# Nanobody variants against the MrpR C-terminal catalytic domain-containing protein

The target was the MrpR C-terminal catalytic domain-containing protein from Bacillus.

Target sequence: METFLYTLVSYIDWSIANGVTKGSNNLARLIRTNDLLSCIDSSVKLYITKNELEKMCSELINAQDRALFRLLFEGILGFEASELTSLTRSDIEKALNNNNMLTVRDTKFGERTISVDKVTLQDCLEANRQTEYKPLNGKPGLRKPFISLAENEYVIKTKQTNASGQGQTSRSVISASVRNLKEIFGFPFLRPMGIVKSGLLYEGFKLVLIGEELNRKALNKIYEDRQVRTIDLNQKIVSDRREFLNEEIIKKYYAEELEQEGKSL

Starting nanobody, numbered sequentially along the chain: QLQLVESGGGLVQAGGSMRLSCAASGSGGFPIMGWHRQAPGKQRELVAAIAFLGTGYDDSVKGRFTISRDNTKNTVYLQMNSLKVEDTAVYYCARLDMGDPRELYWGQGTQVTVSS

Folding the sequences together gives this model.
Amino acid sequence: METFLYTLVSYIDWSIANGVTKGSNNLARLIRTNDLLSCIDSSVKLYITKNELEKMCSELINAQDRALFRLLFEGILGFEASELTSLTRSDIEKALNNNNMLTVRDTKFGERTISVDKVTLQDCLEANRQTEYKPLNGKPGLRKPFISLAENEYVIKTKQTNASGQGQTSRSVISASVRNLKEIFGFPFLRPMGIVKSGLLYEGFKLVLIGEELNRKALNKIYEDRQVRTIDLNQKIVSDRREFLNEEIIKKYYAEELEQEGKSL
Amino acid sequence: QLQLVESGGGLVQAGGSMRLSCAASGSGGFPIMGWHRQAPGKQRELVAAIAFLGTGYDDSVKGRFTISRDNTKNTVYLQMNSLKVEDTAVYYCARLDMGDPRELYWGQGTQVTVSS
């Protein structure tokens, strides 16, 4: 049971039971809304594992959603989401011809070139080729069962409109797309930065799996390999290690994978 | 309009097993679903919940109860094993849609009675 969510649910239940809300008619609806959140795991689930990413992507029918999810897990976001909004089919084709080395462009920090999974590049090509988007992962009964996408060079595309459908998407569209993923999967804490951090957590897991210590030197290596751009890298590493990129959190999220490897050794 | 239909409740002897089912009308996605119970003289308590990426259980049922779902049928199950008299309650199915606003739906409840 997650302590923050449990406290929030208990407060809302108390408010309803003591008549703080308007009328008793809303009591059952408000109680229902928060009780389920308090049961999901005893700690807040902020991150996803690599296996969970693959499972979620296998259920997504829109290539736009799969590409966005995978790109974020690869650590592709940037200032104002500019690494995502500027990514083109040509970038993907070049990466496929260069050992999956993808060049992305950030409006604040410029270009970087990083190794990505081939499946990420494949989903990006499919996303660029996608012409119709099915809202809410194809939920039946919608008045608009699909939305036409712009036909342009971008991987993450906007809807086709009479004037604005030809350009880059925006940070707000990226954020809205992740909120839609949150609704599709019922994942209350799914956020763009949470997915990015999940990718770093996976890099840390791979080191722990081969018996390496997650010290400052190891984290520097991870950040160098991803060419992480920030104003103060040393402070970012200290903060990230304290918050999430540590052996305690990795053992929590990757317990099953670590146990299975221990048994096979 | 979303409706939750529960089935499978009834009378069972202590040590026995029972399976509850909760079918929802069609919808896309993978919402959080779960089971609550309310025993006589007690407050309603969450028993188990299932999300796309995991499950959660109250400590009193952990190891004895299993929540599962069949997304193709929009149906959630609660397998209850090694039942105790203390498990006697009305069991409610619940569904949380993570839209904006978030919406929580309840079933009408099904009685589970465990006799000694």

All structures and changes in binding were predicted computationally, and none was confirmed by measurement.

## Leucine in place of Met98, proline in place of Arg102

Leucine in place of Met98 and proline in place of Arg102, both in CDR3, were predicted to be advantageous over the starting nanobody. Methionine had rested on the target's Gly186 and Pro188, and leucine added Phe187 in the same loop. Proline made no lasting contact, but removed a positive charge near target Lys182. Better hydrophobic packing or less repulsion could have accounted for the gain. This variant became the reference, the design on which further replacements were made.

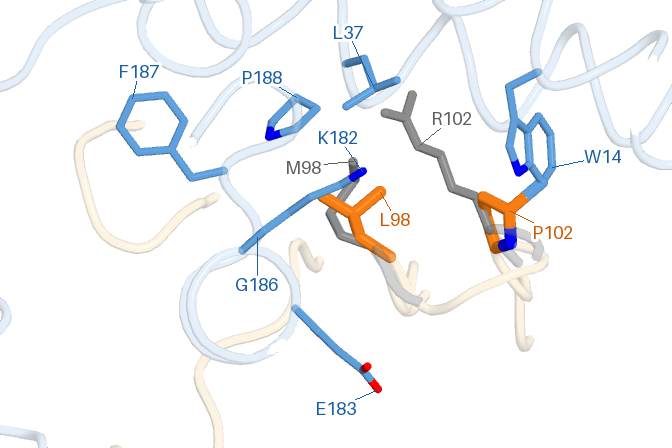
Leucine in place of Met98 and proline in place of Arg102, with old side chains gray, new ones orange, and target residues including Lys182, Phe187 and Pro188 blue. These views use one predicted model apiece and draw its polar contacts as dashes; some don't hold up in repeat predictions, and the text doesn't count them.

## Histidine in place of Gly29, leucine in place of Ile32, lysine in place of Gly54

Computed binding went down sharply with histidine in place of Gly29 and leucine in place of Ile32 in CDR1, plus lysine in place of Gly54 in CDR2. Ile32 had leaned on target Gly186, while the two glycines had made little or no contact. The variant could not be placed reliably, so the cause remained unclear, and the reference stood.

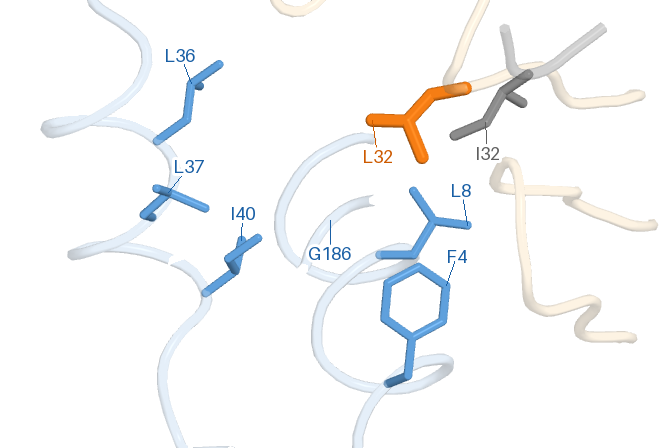
Leucine in place of Ile32, with target Leu36, Leu37, Ile40 and Gly186.

## Methionine in place of Gly29

Methionine in place of Gly29 was favored by the calculation. Glycine had only grazed the target's Leu136 and Ile184. Methionine packed against both and reached target Lys139 and Glu183 as the nanobody shifted. Its flexible, nonpolar chain probably filled empty space between a target loop and helix, where even charged residues offer aliphatic stems to pack against. This variant became the reference.

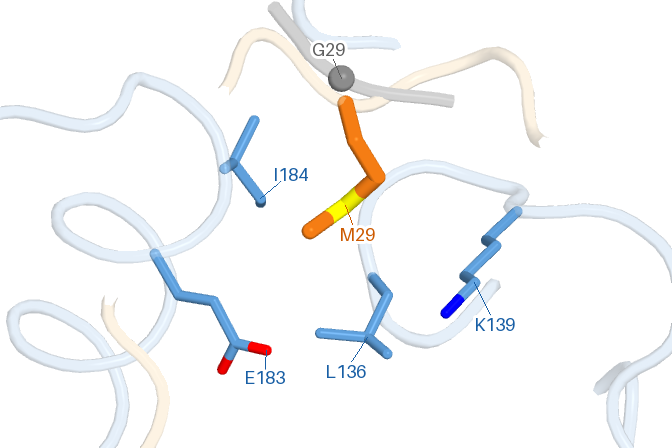
Methionine in place of Gly29, with target Leu136, Lys139, Glu183 and Ile184.

## Arginine in place of Leu53, tyrosine in place of Glu103

Arginine in place of Leu53 in CDR2, with tyrosine in place of Glu103 in CDR3, was predicted to be severely damaging and was not kept. No dependable complex emerged. Glu103 had lacked a steady partner, whereas Leu53 had nestled among target Lys45, Glu52, Met56 and Phe187. A long cation might have suited that partly hydrophobic site poorly, although its effect was not isolated.

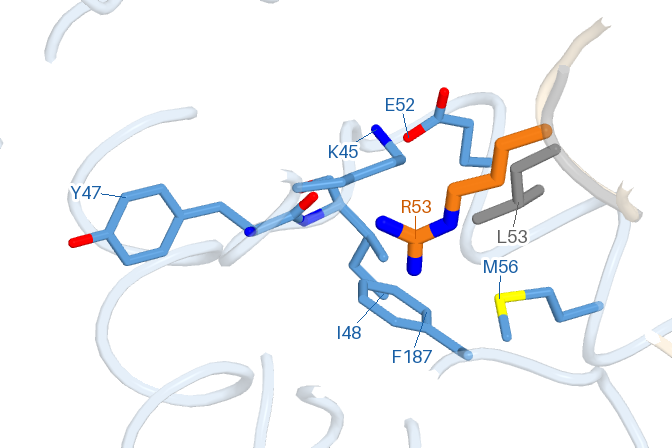
Arginine in place of Leu53, overlaid on the reference pose, with target Lys45, Glu52, Met56 and Phe187.

## Isoleucine in place of Phe30, histidine in place of Leu53

The calculation strongly disfavored isoleucine in place of Phe30 combined with histidine in place of Leu53. Phe30, in CDR1, had lain against target Glu59, Ile184 and Phe185, with a hydrogen bond joining its backbone to that of Ile184. The variant's position was uncertain, but losing an aromatic ring and making position 53 more polar could each have weakened hydrophobic packing. Neither replacement was retained.

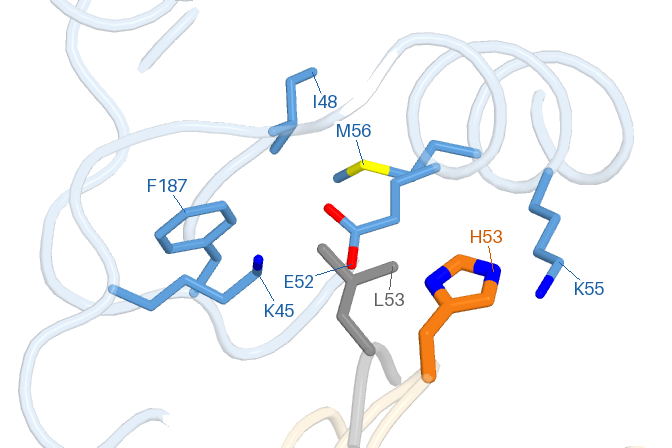
Histidine in place of Leu53, overlaid on the reference pose, with target Lys45, Glu52, Met56 and Phe187.

## Proline in place of Gly26, leucine in place of Phe30

With proline in place of Gly26 and leucine in place of Phe30, computed binding went down steeply, and the reference was unchanged. Gly26 had merely brushed target Pro140. Without a trustworthy model of this complex, two explanations stayed open: proline may have distorted CDR1, or leucine may have been an inadequate substitute for the flat ring beside target Phe185.

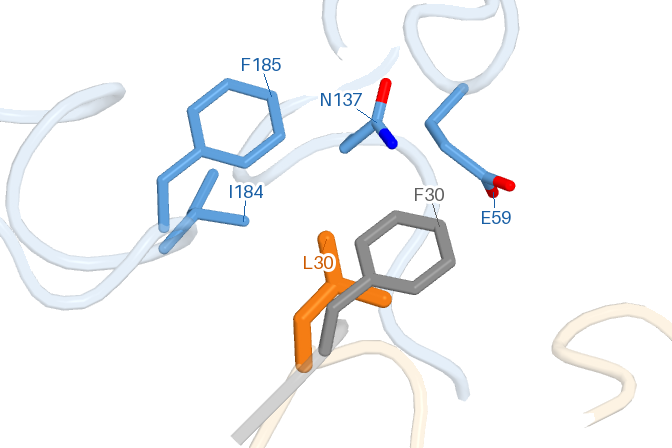
Leucine in place of Phe30, with target Glu59, Ile184 and Phe185.

## Valine in place of Phe30, methionine in place of Gly56, serine in place of Leu98

Valine in place of Phe30, methionine in place of Gly56 and serine in place of Leu98 were together predicted to be highly damaging. The variant shrank two hydrophobic contact residues and added bulk in CDR2, where glycine had skimmed target Cys39 and Ile40. Any of these could have mattered, and no credible arrangement was found to distinguish them. All three were dropped.

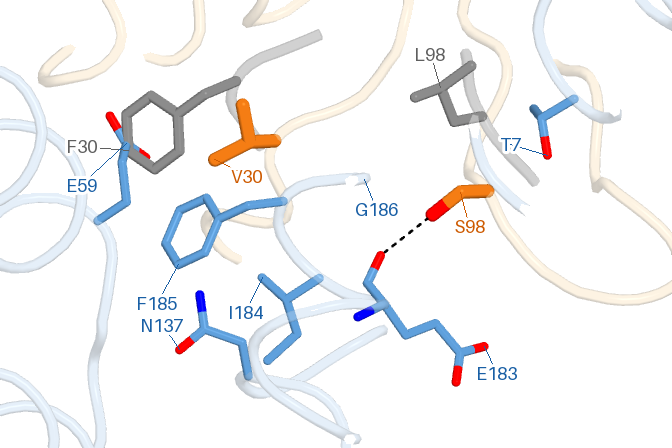
Serine in place of Leu98 and valine in place of Phe30, with target Glu59, Ile184, Phe185 and Gly186.

## Asparagine in place of Ala51, glutamine in place of Gly54, arginine in place of Pro102

Computed binding went up with asparagine in place of Ala51, glutamine in place of Gly54 and arginine in place of Pro102. None of the old residues had held a steady contact. In CDR2, Asn51 now packed against target Ile40, Gly186 and Phe187 and hydrogen-bonded to the Gly186 backbone, while Gln54 met target Ile40 and Lys45 and hydrogen-bonded to Ser43. Neutral amides seemed well suited to this mixed polar and nonpolar surface, though neither was tested alone.

The nanobody also shifted, adding framework contacts from His36 to target Leu36 and from the Arg44 backbone to target Arg32, while Ala49 in CDR2 met target Cys39. The restored Arg102 only grazed target Thr33 and Leu37, so the earlier repulsion may no longer have applied. This variant became the reference.

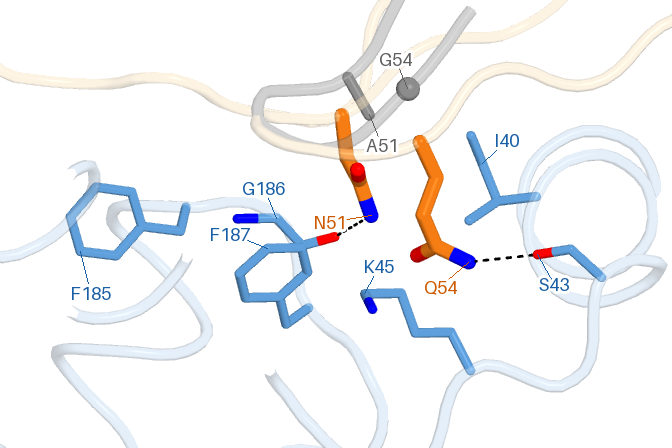
Asparagine in place of Ala51 and glutamine in place of Gly54, with target Ile40, Ser43, Lys45 and Gly186.

## Isoleucine in place of Met29, phenylalanine in place of Leu98

Isoleucine in place of Met29 and phenylalanine in place of Leu98 were disfavored by the calculation and left behind. The shorter Ile29 no longer reached target Glu183. Phe98 gained target Leu37 and Glu183 but gave up Phe187. Elsewhere, the nanobody's Arg44 and Leu104 lost target Arg32, and its Leu96 lost target Leu36, suggesting that the new shapes disturbed the wider fit.

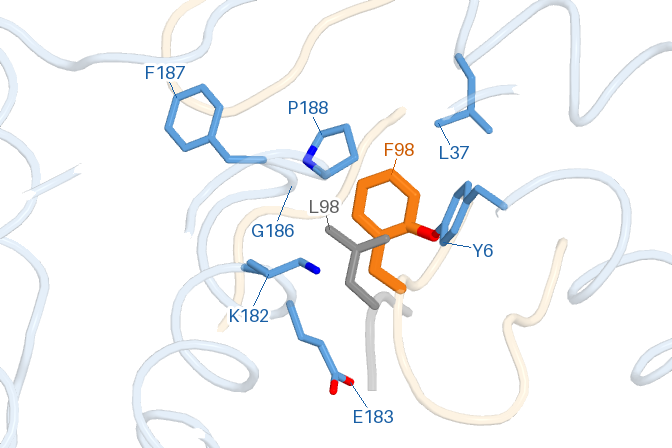
Phenylalanine in place of Leu98, with target Leu37, Glu183, Phe187 and Pro188.

## Leucine in place of Ile50, valine in place of Phe52, tyrosine in place of Gly99

Leucine in place of Ile50, valine in place of Phe52 and tyrosine in place of Gly99 sent computed binding far down, so the reference held. Ile50 and Gly99 had made only marginal contacts. Phe52, in CDR2, had covered target Lys55, Met56, Glu59, Phe185 and Phe187 and shared a backbone hydrogen bond with Phe185. Valine was plausibly too small for that surface, but three simultaneous changes and an unresolved complex left this unproven.

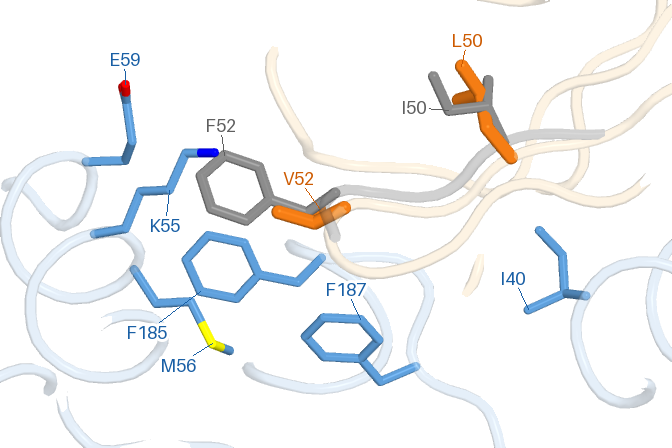
Valine in place of Phe52 and leucine in place of Ile50, overlaid on the reference pose, with target Ile40, Met56, Phe185 and Phe187.

## Glutamate in place of Leu98

Glutamate in place of Leu98 was predicted to be severely damaging on its own and was discarded. Leucine had spanned target Gly186, Phe187 and Pro188, whereas glutamate lay only against Glu183. The nanobody's Asn51 also lost target Phe187, and its Leu96 lost target Leu36. The carboxylate probably paid twice, surrendering a nonpolar patch and sitting beside another acid.

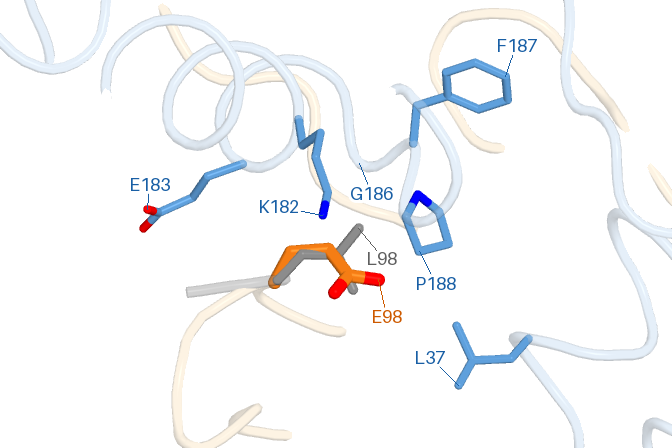
Glutamate in place of Leu98, with target Glu183, Gly186, Phe187 and Pro188.

## Glutamine in place of Gly28, valine in place of Gly34 and Leu98

The calculation heavily disfavored glutamine in place of Gly28 with valine in place of both Gly34 and Leu98. In CDR1, Gly28 had hydrogen-bonded through its backbone to target Asn137, while Gln28 bonded to the backbone of target Glu183. Position 34 traded a faint contact with target Leu36 for one with Leu8, and Val98 fell short of target Phe187.

The nanobody moved, picking up target Leu8 and Tyr11 but losing contacts made by its own His36, Arg44 and Ala49. That displacement may have driven the loss, and none of the replacements was kept.

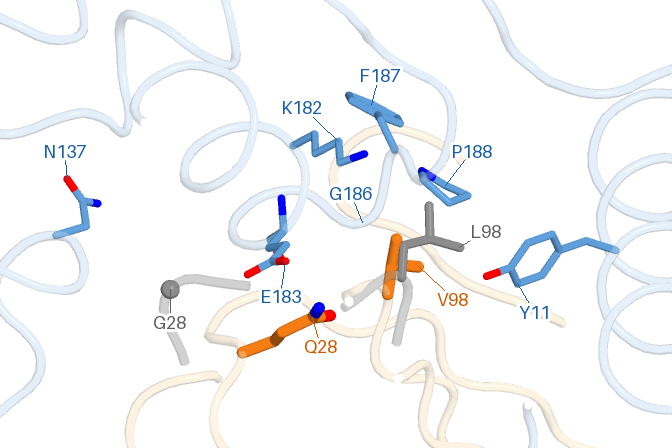
Valine in place of Leu98 and glutamine in place of Gly28, with target Asn137, Glu183, Phe187 and Pro188.

## Tyrosine in place of Gly56

Computed binding went down with tyrosine in place of Gly56. Glycine had lightly touched target Cys39 and Ile40, but tyrosine found no stable partner. The nanobody shifted, and its framework residues His36, Arg44 and Leu46 lost target Leu36, Arg32 and Asp35, respectively. There was probably too little room for a ring against this helix. The reference kept its glycine.

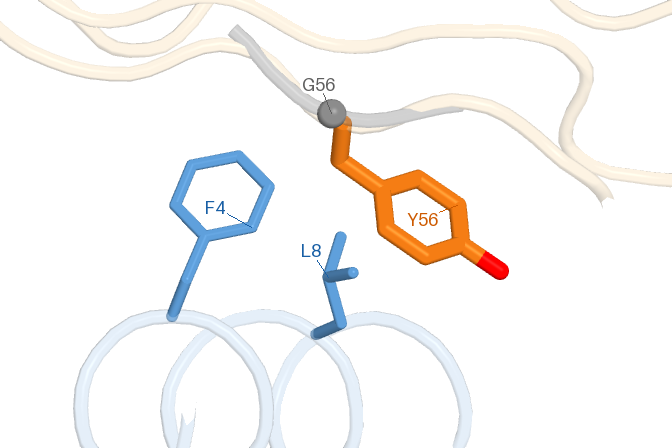
Tyrosine in place of Gly56, with the reference overlaid on the new pose and target Phe4 and Leu8 shown.

## Tyrosine in place of Ser27 and Met29, phenylalanine in place of Tyr57

Tyrosine in place of both Ser27 and Met29, with phenylalanine in place of Tyr57, was predicted to be tolerated, leaving binding about level. Positions 27 and 57 made only glancing contacts before and after. Tyr29 lost target Leu136 but kept Lys139, Glu183 and Ile184, adding a hydrogen bond to Glu183. The nanobody's Arg44 and Leu96 lost target Arg32 and Leu37, respectively. Gains and losses may have cancelled, and the reference was retained.

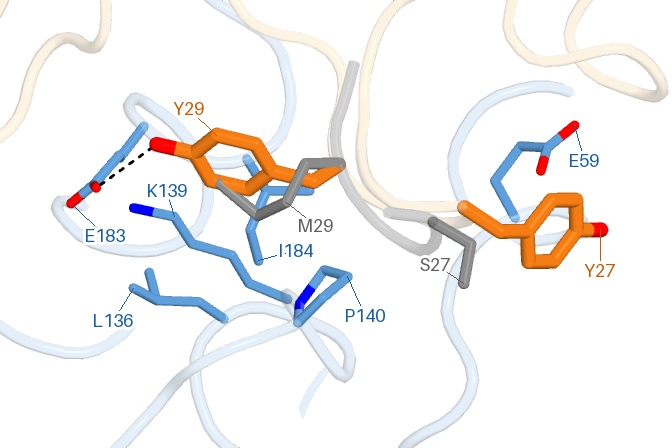
Tyrosine in place of Met29 and Ser27, with target Leu136, Lys139, Glu183 and Ile184.

## The overall design and what the target prefers

The best design carried methionine in place of Gly29, asparagine in place of Ala51, glutamine in place of Gly54 and leucine in place of Met98. The calculation favored it over the start by a wide margin.

Final sequence: QLQLVESGGGLVQAGGSMRLSCAASGSGMFPIMGWHRQAPGKQRELVAAINFLQTGYDDSVKGRFTISRDNTKNTVYLQMNSLKVEDTAVYYCARLDLGDPRELYWGQGTQVTVSS

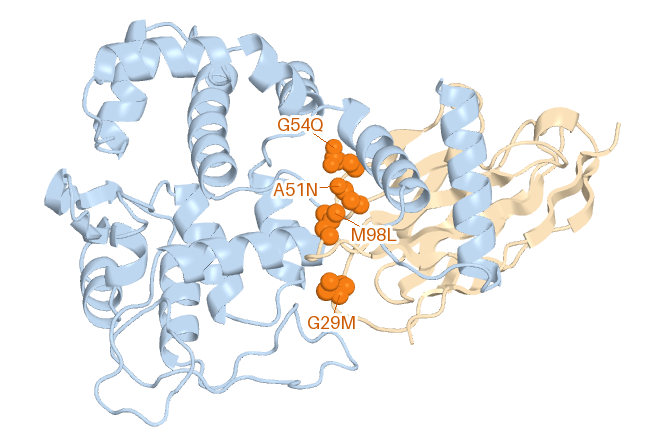
The final complex, with the target pale blue, the nanobody pale orange and side chains that differ from the start as orange spheres.

The predictions favored hydrophobic coverage of the target from Ile184 to Pro188 and around Met56. The nanobody supplied it with aromatic rings at positions 30 and 52 and leucines at 53 and 98, although only position 98 among these was changed alone. A long side chain with ample nonpolar surface suited position 29, and hydrogen-bonding amides were favored together at 51 and 54. Framework residues and Leu96 completed the modelled interface along the target helix around Leu36.

The calculations argued against a negative charge at nanobody position 98 and bulk at 56. Less directly, since those replacements came in combinations, they disfavored smaller aliphatic residues at 30 and 52 and polar or charged ones at 53.